A tyrosine flanked by proline and glycine sat in a loop of the target, the LytR cell envelope-related transcriptional attenuator from Actinomycetospora. The binder was an antibody Fv, and numbering here runs sequentially along each chain. All structures and outcomes were computed, and none was confirmed by experiment.

Target sequence, possibly a single domain: MGPPMGPSIAPGAADAGPPAVTSAVTVRVYNNSTIIGLADRAADELRRRGWNVVEVGNYPYGVIPVSTVYFRVGTEEEHAARVLAEQFGVRAMPRFEGIRDASPGLILIATRDWGAGTG

Starting Fv: VH: QVQLVQSGGEVKKPGASVKVSCKASGYNSTLYGLSWVRQAPGQGLEWMGWINADLGQTKYAQKVQGRVSMTIDTHTSTANMELRSLRSDDTAVYYCAKHKPSLKSLTDWDALGVWGQGTTVTVSS VL: DVVMTQSPLSLPVTLGQPASISCRSSQSFLDSNGNSLLSWFQQRPGQSPRRLIYKVSKRASGVPDRFSGSGSGTDFTLKISRVEAEDVGVYYCMQHNIELVTFGGGTKVEIK

This is the structural model for those sequences.
């Protein structure tokens, strides 16, 4: 005897939880290395996890020690950055002065360590 | 609009040091990336190095490595370049130049969008 | 080491005529999209350099549309569609990555 069919089709596993964090923010991904294609590969990995990557480019001004996702303090980006950082094993930090006024959204600056410490 | 205003010209003897300052002012004057570029009389542009104030990092061109120091004081928006052990072939106009930040995207964060007026350094006996 | 070679070194031009300046790099510096981080600068007599073009083909703010850039890989061109008297000066290409900034040797544009 299968489960009863009420007056309508049995409900699927409807998710009534909060909206997915990956759809709440945009992400821009930048290459801080001499490895050609690093930011494109990082962006593809993020997209496979549902992140909305809207820009890929280079950050050529200095060497960030480890791959880092930057967020605006006191915004929805703060939680989103922590989720992203956990998924990919990267650092989450507030925006530094040189990028403070960039457009809203997470800023992932990928370095030579991208992919070495996924966790 | 950001402006970069440099210190005045200097005459130095060989073996001395020179410090050239570069002060940013105006709207959006935060110094987070700055290059120093020099131009000997009748010659082209020669990159000397850059400094990233946010990261506290410098990179110097090989020709001046060991003789040059670059700093930024972010509170005063003032950069300094010091060149030591001067030689006559260090006679040049010295420029500071910063990238122009984008309000929309870091991909428009290209190098050397704003230049100082230049500082003439003359090294002679 | 990266070497940026410009040609010609000197370019006498007639007012109102087009001009073209070439820049060749011994290596390419590509961003993640395959685009070079290549810029063009103008230095008028007695003045500081001024950025004209960045990312190969994008005009900087306030630069007249008679200036255009093109190219890919190691070969790049700056064009002036109709030369004006104010275009006299030296033009430099520049390429950079996180390690190096390299200028070309310059092209002096003069009115015939």
């Amino acid at each position: 005897m299968g489960p009863p069919m009420g007056p309508s089709i049995a409900p699927g596993a409807a998710d009534a939880g909060p909206p997915a964090v990956t759809s709440a923010v945009t992400v821009r991904v930048y290459n801080n290395s001499t490895i050609i294609g690093l930011a494109d590969r990082a962006a593809d990995e993020l997209r496979r996890r549902g992140w909305n990557v809207v820009e890929v480019g280079n950050y050529p001004y200095g060497v960030i020690p480890v791959s880092t996702v930057y967020f605006r303090v006191g915004t929805e980006e703060e939680h989103a950055a922590r989720v992203l950082a956990e998924q990919f094993g990267v650092r989450a930090m507030p925006r530094f002065e040189g990028i403070r006024d960039a457009s809203p959204g997470l800023i992932l600056i990928a370095t030579r360590d991208w992919g070495a410490g996924t966790g | 609009q950001v402006q970069l205003v440099q210190s005045g010209g200097e005459v130095k003897k060989p073996g001395a040091s020179v410090k050239v300052s570069c002060k940013a002012s105006g709207y959006n004057s935060t110094l987070y990336g700055l290059s120093w570029v020099r131009q000997a009389p009748g010659q082209g542009l020669e990159w000397m190095g850059w400094i990233n104030a946010d990261l506290g990092q410098t990179k110097y061109a090989q020709k001046v490595q060991g003789r040059v120091s670059m700093t930024i004081d972010t509170h005063t928006s003032t950069a300094n370049m010091e060149l030591r052990s001067l030689r006559s072939d260090d006679t040049a106009v010295y420029y500071c130049a910063k990238h122009k930040p984008s309000l929309k995207s870091l991909t428009d964060w290209d190098a050397l969008g704003v230049w100082g007026q230049g500082t003439t350094v003359t090294v002679s006996s | 080491d990266v070497v940026m070679t410009q040609s010609p070194l000197s370019l006498p031009v007639t007012l109102g005529q087009p001009a073209s300046i070439s820049c060749r790099s011994s290596q390419s510096f590509l961003d993640s999209n395959g685009n070079s981080l290549l810029s063009w600068f103008q230095q008028r007599p007695g003045q500081s350099p001024r950025r004209l073009i960045y990312k190969v083909s994008k005009r900087a703010s306030g630069v007249p549309d008679r200036f255009s850039g093109s190219g890919s890989g190691t070969d790049f061109t700056l064009k002036i569609s109709r030369v004006e008297a104010e275009d006299v000066g030296v033009y430099y290409c520049m390429q950079h990555n996180i390690e190096l900034v390299t200028f070309g040797g310059g092209t002096k544009v003069e009115i015939k």

The first mutant, heavy-chain L103M in CDR-H3, was predicted to leave binding about the same. The Fv could not be placed reliably on the target with either hydrophobic side chain, so the starting design remained the baseline.

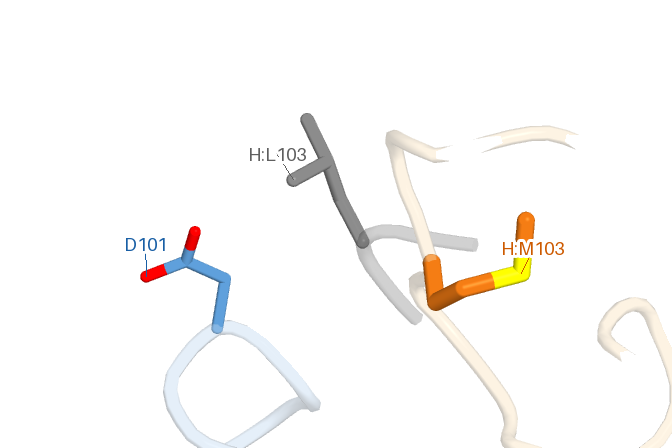
Heavy-chain L103M is shown with target Asp101, the old side chain in gray, the new in orange and the target in blue. Each close-up shows one of several predicted models, with close polar atoms joined by dashes; the text counts only contacts that most of the models share.

Light-chain S32T in CDR-L1 made no appreciable difference to predicted binding. It added a methyl group while keeping the hydroxyl, but the pose stayed uncertain and the edit was dropped.

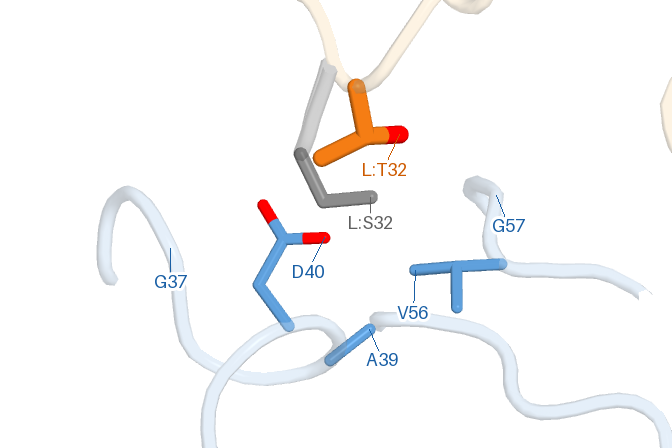
Light-chain S32T is shown with target Gly37, Asp40 and Val56.

Heavy-chain D110G with light-chain H96M was predicted to strengthen binding. A defined pose emerged, with light-chain Met96 in CDR-L3 lying against target Pro60 and Tyr61, rings that plausibly suited its flexible, nonpolar side chain. Heavy-chain Gly110 in CDR-H3 made no consistent contact, though removing a charge may have helped. Neither edit was tested alone, and both entered the baseline.

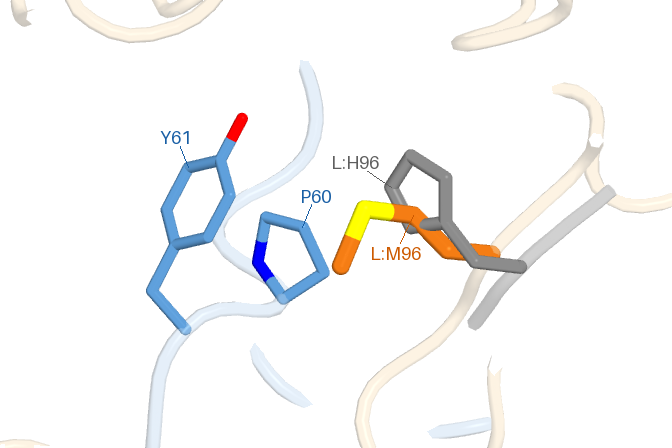
Light-chain H96M is shown with target Pro60 and Tyr61.

Combining heavy-chain L55P and light-chain N35R was predicted to weaken binding sharply. Heavy-chain Leu55 in CDR-H2 had rested on target Gly62 and Ile64, while light-chain Asn35 in CDR-L1 had grazed target Val56 and Asn58. The mutant had no reliable pose. Proline may have distorted its loop, or arginine crowded the interface, and both were discarded.

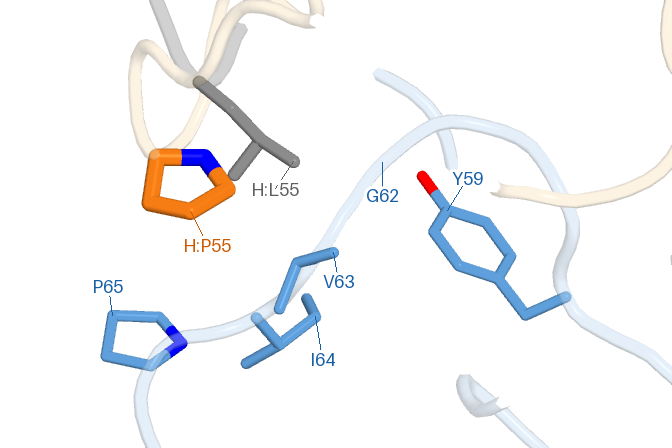
Heavy-chain L55P is shown with target Tyr59, Gly62 and Ile64.

Heavy-chain G33I in CDR-H1 was predicted to strengthen binding greatly. Glycine had made no lasting contact, whereas isoleucine met target Tyr61, probably filling space beside the ring. Elsewhere, heavy-chain Leu55 gained target Tyr59, the heavy-chain Thr107 backbone hydrogen-bonded to target Glu55, and heavy-chain His99 lost its packing against target Tyr61. This mutant became the baseline.

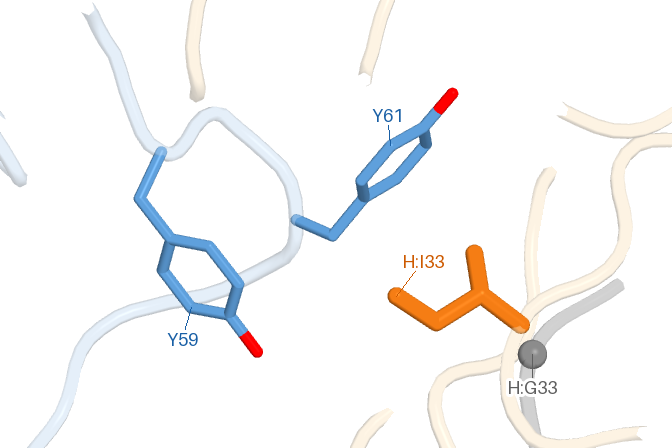
Heavy-chain G33I is shown with target Tyr59 and Tyr61.

Two CDR-H3 edits, heavy-chain H99D and T107L, were together predicted to strengthen binding. Where histidine had lacked a stable contact, heavy-chain Asp99 packed against and hydrogen-bonded to target Tyr61, which also gained a bond from the heavy-chain Gly110 backbone. Heavy-chain Leu107 traded threonine's contacts with target Glu55 for a hydrophobic patch of target Tyr30, Ala102 and Ile107. Light-chain Asn33 also gained a hydrogen bond to target Asp40. Both edits were kept, their separate contributions unknown.

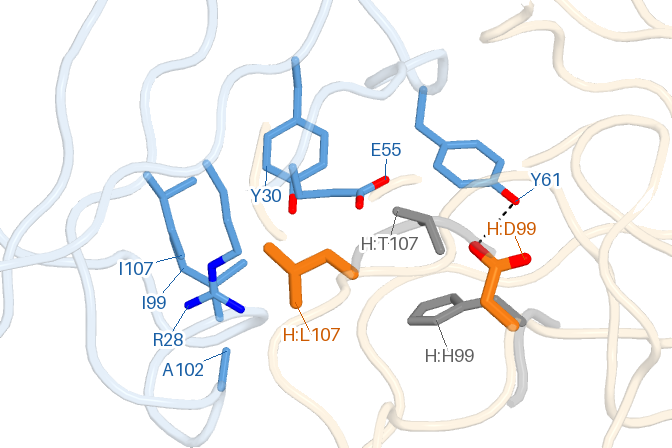
Heavy-chain T107L and H99D are shown with target Tyr30, Glu55, Tyr61, Ala102 and Ile107.

With heavy-chain S35A, predicted binding hardly moved. Serine had only brushed target Tyr61 and alanine made no regular contact, suggesting that the hydroxyl contributed little. The baseline kept serine.

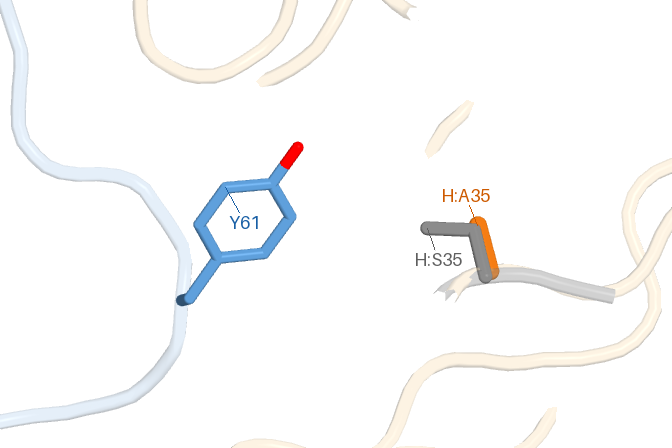
Heavy-chain S35A is shown with target Tyr61.

Heavy-chain N52L in CDR-H2 was predicted to weaken binding severely. Asparagine had hydrogen-bonded to target Tyr59 and the backbone of target Tyr61. Leucine, although similar in size, preserved only the packing against target Tyr61, and nearby heavy-chain Leu55 lost target Tyr59 and Gly62. The amide's bonds had probably held the two loops in register, and the edit was rejected.

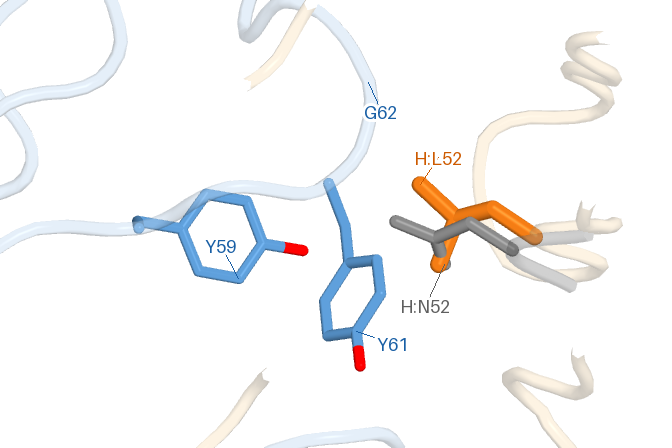
Heavy-chain N52L is shown with target Tyr59, Tyr61 and Gly62.

The mutant carrying heavy-chain I33G and light-chain N33D was predicted to weaken binding. Returning to glycine removed that position's packing on target Tyr61, undoing an edit that had helped on its own. Light-chain Asn33 had packed against and hydrogen-bonded to target Asp40; aspartate made only a backbone bond, and light-chain Asn35 lost its bond to the same residue. Lost packing and charge repulsion may both have mattered. The baseline stood.

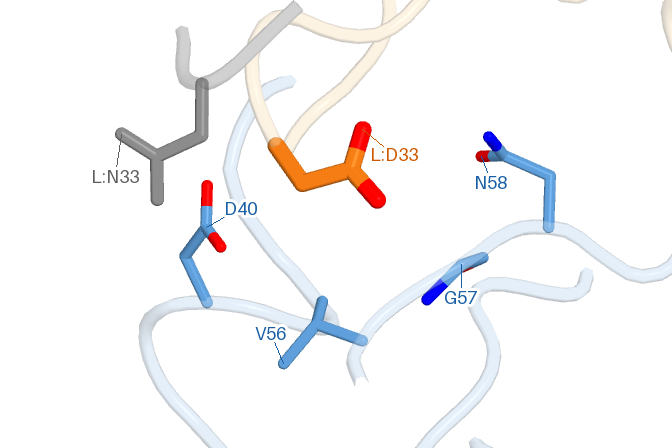
Light-chain N33D is shown with target Asp40, Val56 and Asn58, with the old binder overlaid on the new pose.

Light-chain E99D in CDR-L3 left predicted binding essentially unchanged. Glutamate had leaned on target Thr34, which the shorter aspartate scarcely reached, so that contact appeared to count for little. The edit was not retained.

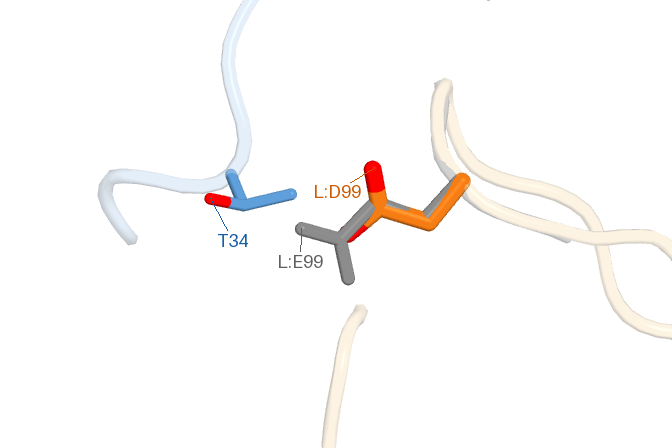
Light-chain E99D is shown with target Thr34.

Together, heavy-chain I33S and L106N were predicted to weaken binding. The small, polar serine only skimmed target Tyr61, while asparagine in CDR-H3 lay against target Glu55 as leucine had. Losing the isoleucine's packing seemed the likelier cause, although the edits were not separated. Neither was kept.

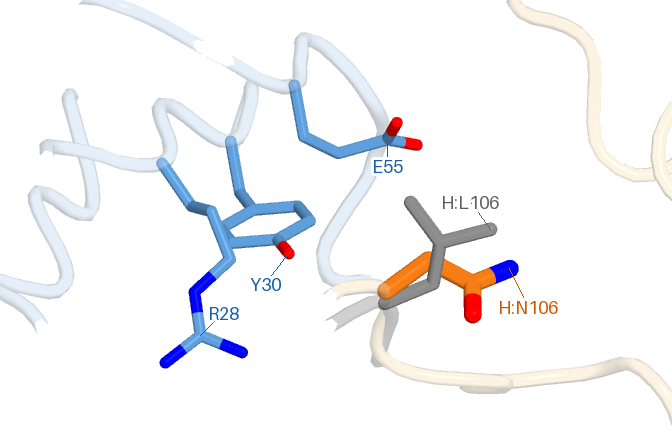
Heavy-chain L106N is shown with target Arg28, Tyr30 and Glu55.

Light-chain L30P and L37I in CDR-L1 had little joint effect on predicted binding. Proline stayed marginal, adding faint contacts with target Gly37 and Asn58 to leucine's slight one with target Ile36. Isoleucine preserved the packing against target Asn58 and Pro60, as might be expected of a leucine isomer. The baseline was unchanged.

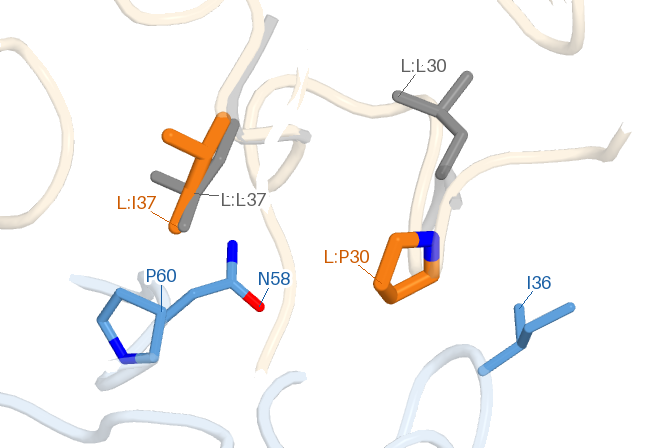
Light-chain L37I and L30P are shown with target Ile36, Asn58 and Pro60.

For heavy-chain Y32S with L107N, predicted binding stayed about level. Serine in CDR-H1 gave up most of tyrosine's contact with target Glu97 and Gly98. Asparagine left the hydrophobic patch and hydrogen-bonded to target Glu55, which lost its salt bridge to light-chain Lys55. That new bond, with backbone bonds from heavy-chain Leu103 to target Ser103, may have offset the losses. The pair was not carried forward.

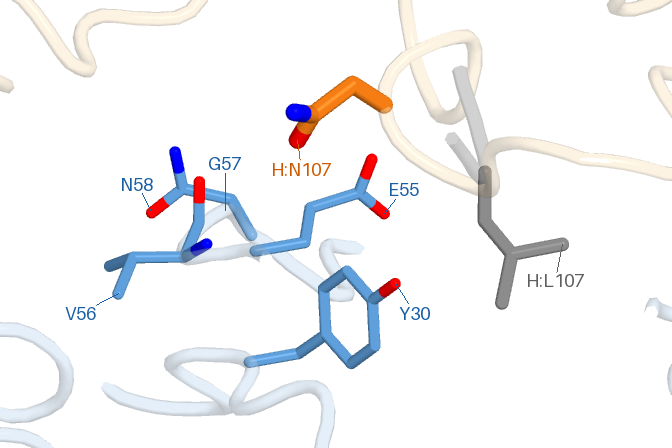
Heavy-chain L107N is shown with target Tyr30, Glu55 and Asn58, with the old binder overlaid on the new pose.

Heavy-chain I33F plus light-chain L37T was predicted to weaken binding. Phenylalanine still met target Tyr61, but heavy-chain Asn52 no longer packed there, perhaps displaced by the larger ring. Threonine made only glancing contact with target Asn58 and Pro60, which leucine had covered, and heavy-chain Leu107 slipped off target Ala102 and Ile107. Either edit could have been responsible, and both were dropped.

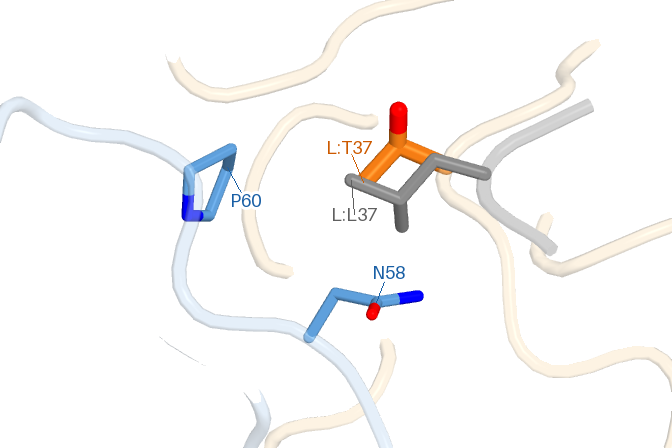
Light-chain L37T is shown with target Asn58 and Pro60.

The best design carried heavy-chain G33I, H99D, T107L and D110G with light-chain H96M. It had a confidently modelled interface and was predicted to bind far more strongly than the start.

Final Fv: VH: QVQLVQSGGEVKKPGASVKVSCKASGYNSTLYILSWVRQAPGQGLEWMGWINADLGQTKYAQKVQGRVSMTIDTHTSTANMELRSLRSDDTAVYYCAKDKPSLKSLLDWGALGVWGQGTTVTVSS VL: DVVMTQSPLSLPVTLGQPASISCRSSQSFLDSNGNSLLSWFQQRPGQSPRRLIYKVSKRASGVPDRFSGSGSGTDFTLKISRVEAEDVGVYYCMQMNIELVTFGGGTKVEIK

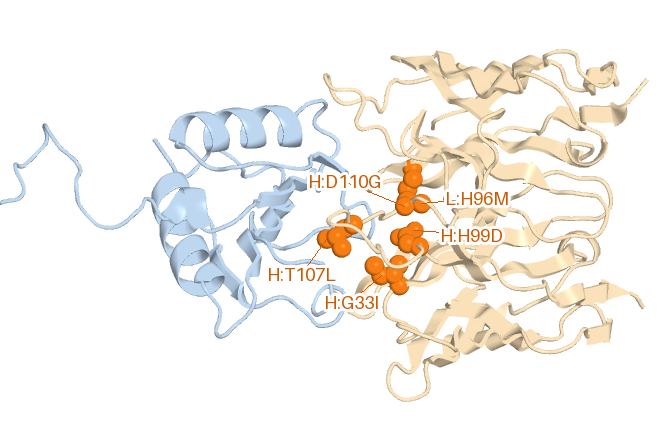
The final complex is shown with the target in pale blue, the binder in pale orange and the side chains that differ from the start as orange spheres.

Overall, the predictions favored surrounding target Tyr59, Pro60 and Tyr61 with both nonpolar surface and hydrogen-bond partners. Packing came from a branched aliphatic side chain at heavy-chain 33, alongside heavy-chain Trp50, Leu55 and Trp109 and light-chain Met96, with leucine or isoleucine at light-chain 37. Hydrogen bonds came from the amide of heavy-chain Asn52, from heavy-chain Asp99 and from the heavy-chain Gly110 backbone, while neutral light-chain Asn33 and Asn35 engaged target Asp40. Heavy-chain 32, 35 and 107 and light-chain 30 and 99 tolerated the substitutions tried.

The clearest things to avoid were leucine in place of heavy-chain Asn52 and glycine at heavy-chain 33. On the weaker evidence of paired edits, the predictions also disfavored serine or phenylalanine at heavy-chain 33, proline at heavy-chain 55, arginine at light-chain 35, threonine at light-chain 37, and an acid at light-chain 33 facing target Asp40.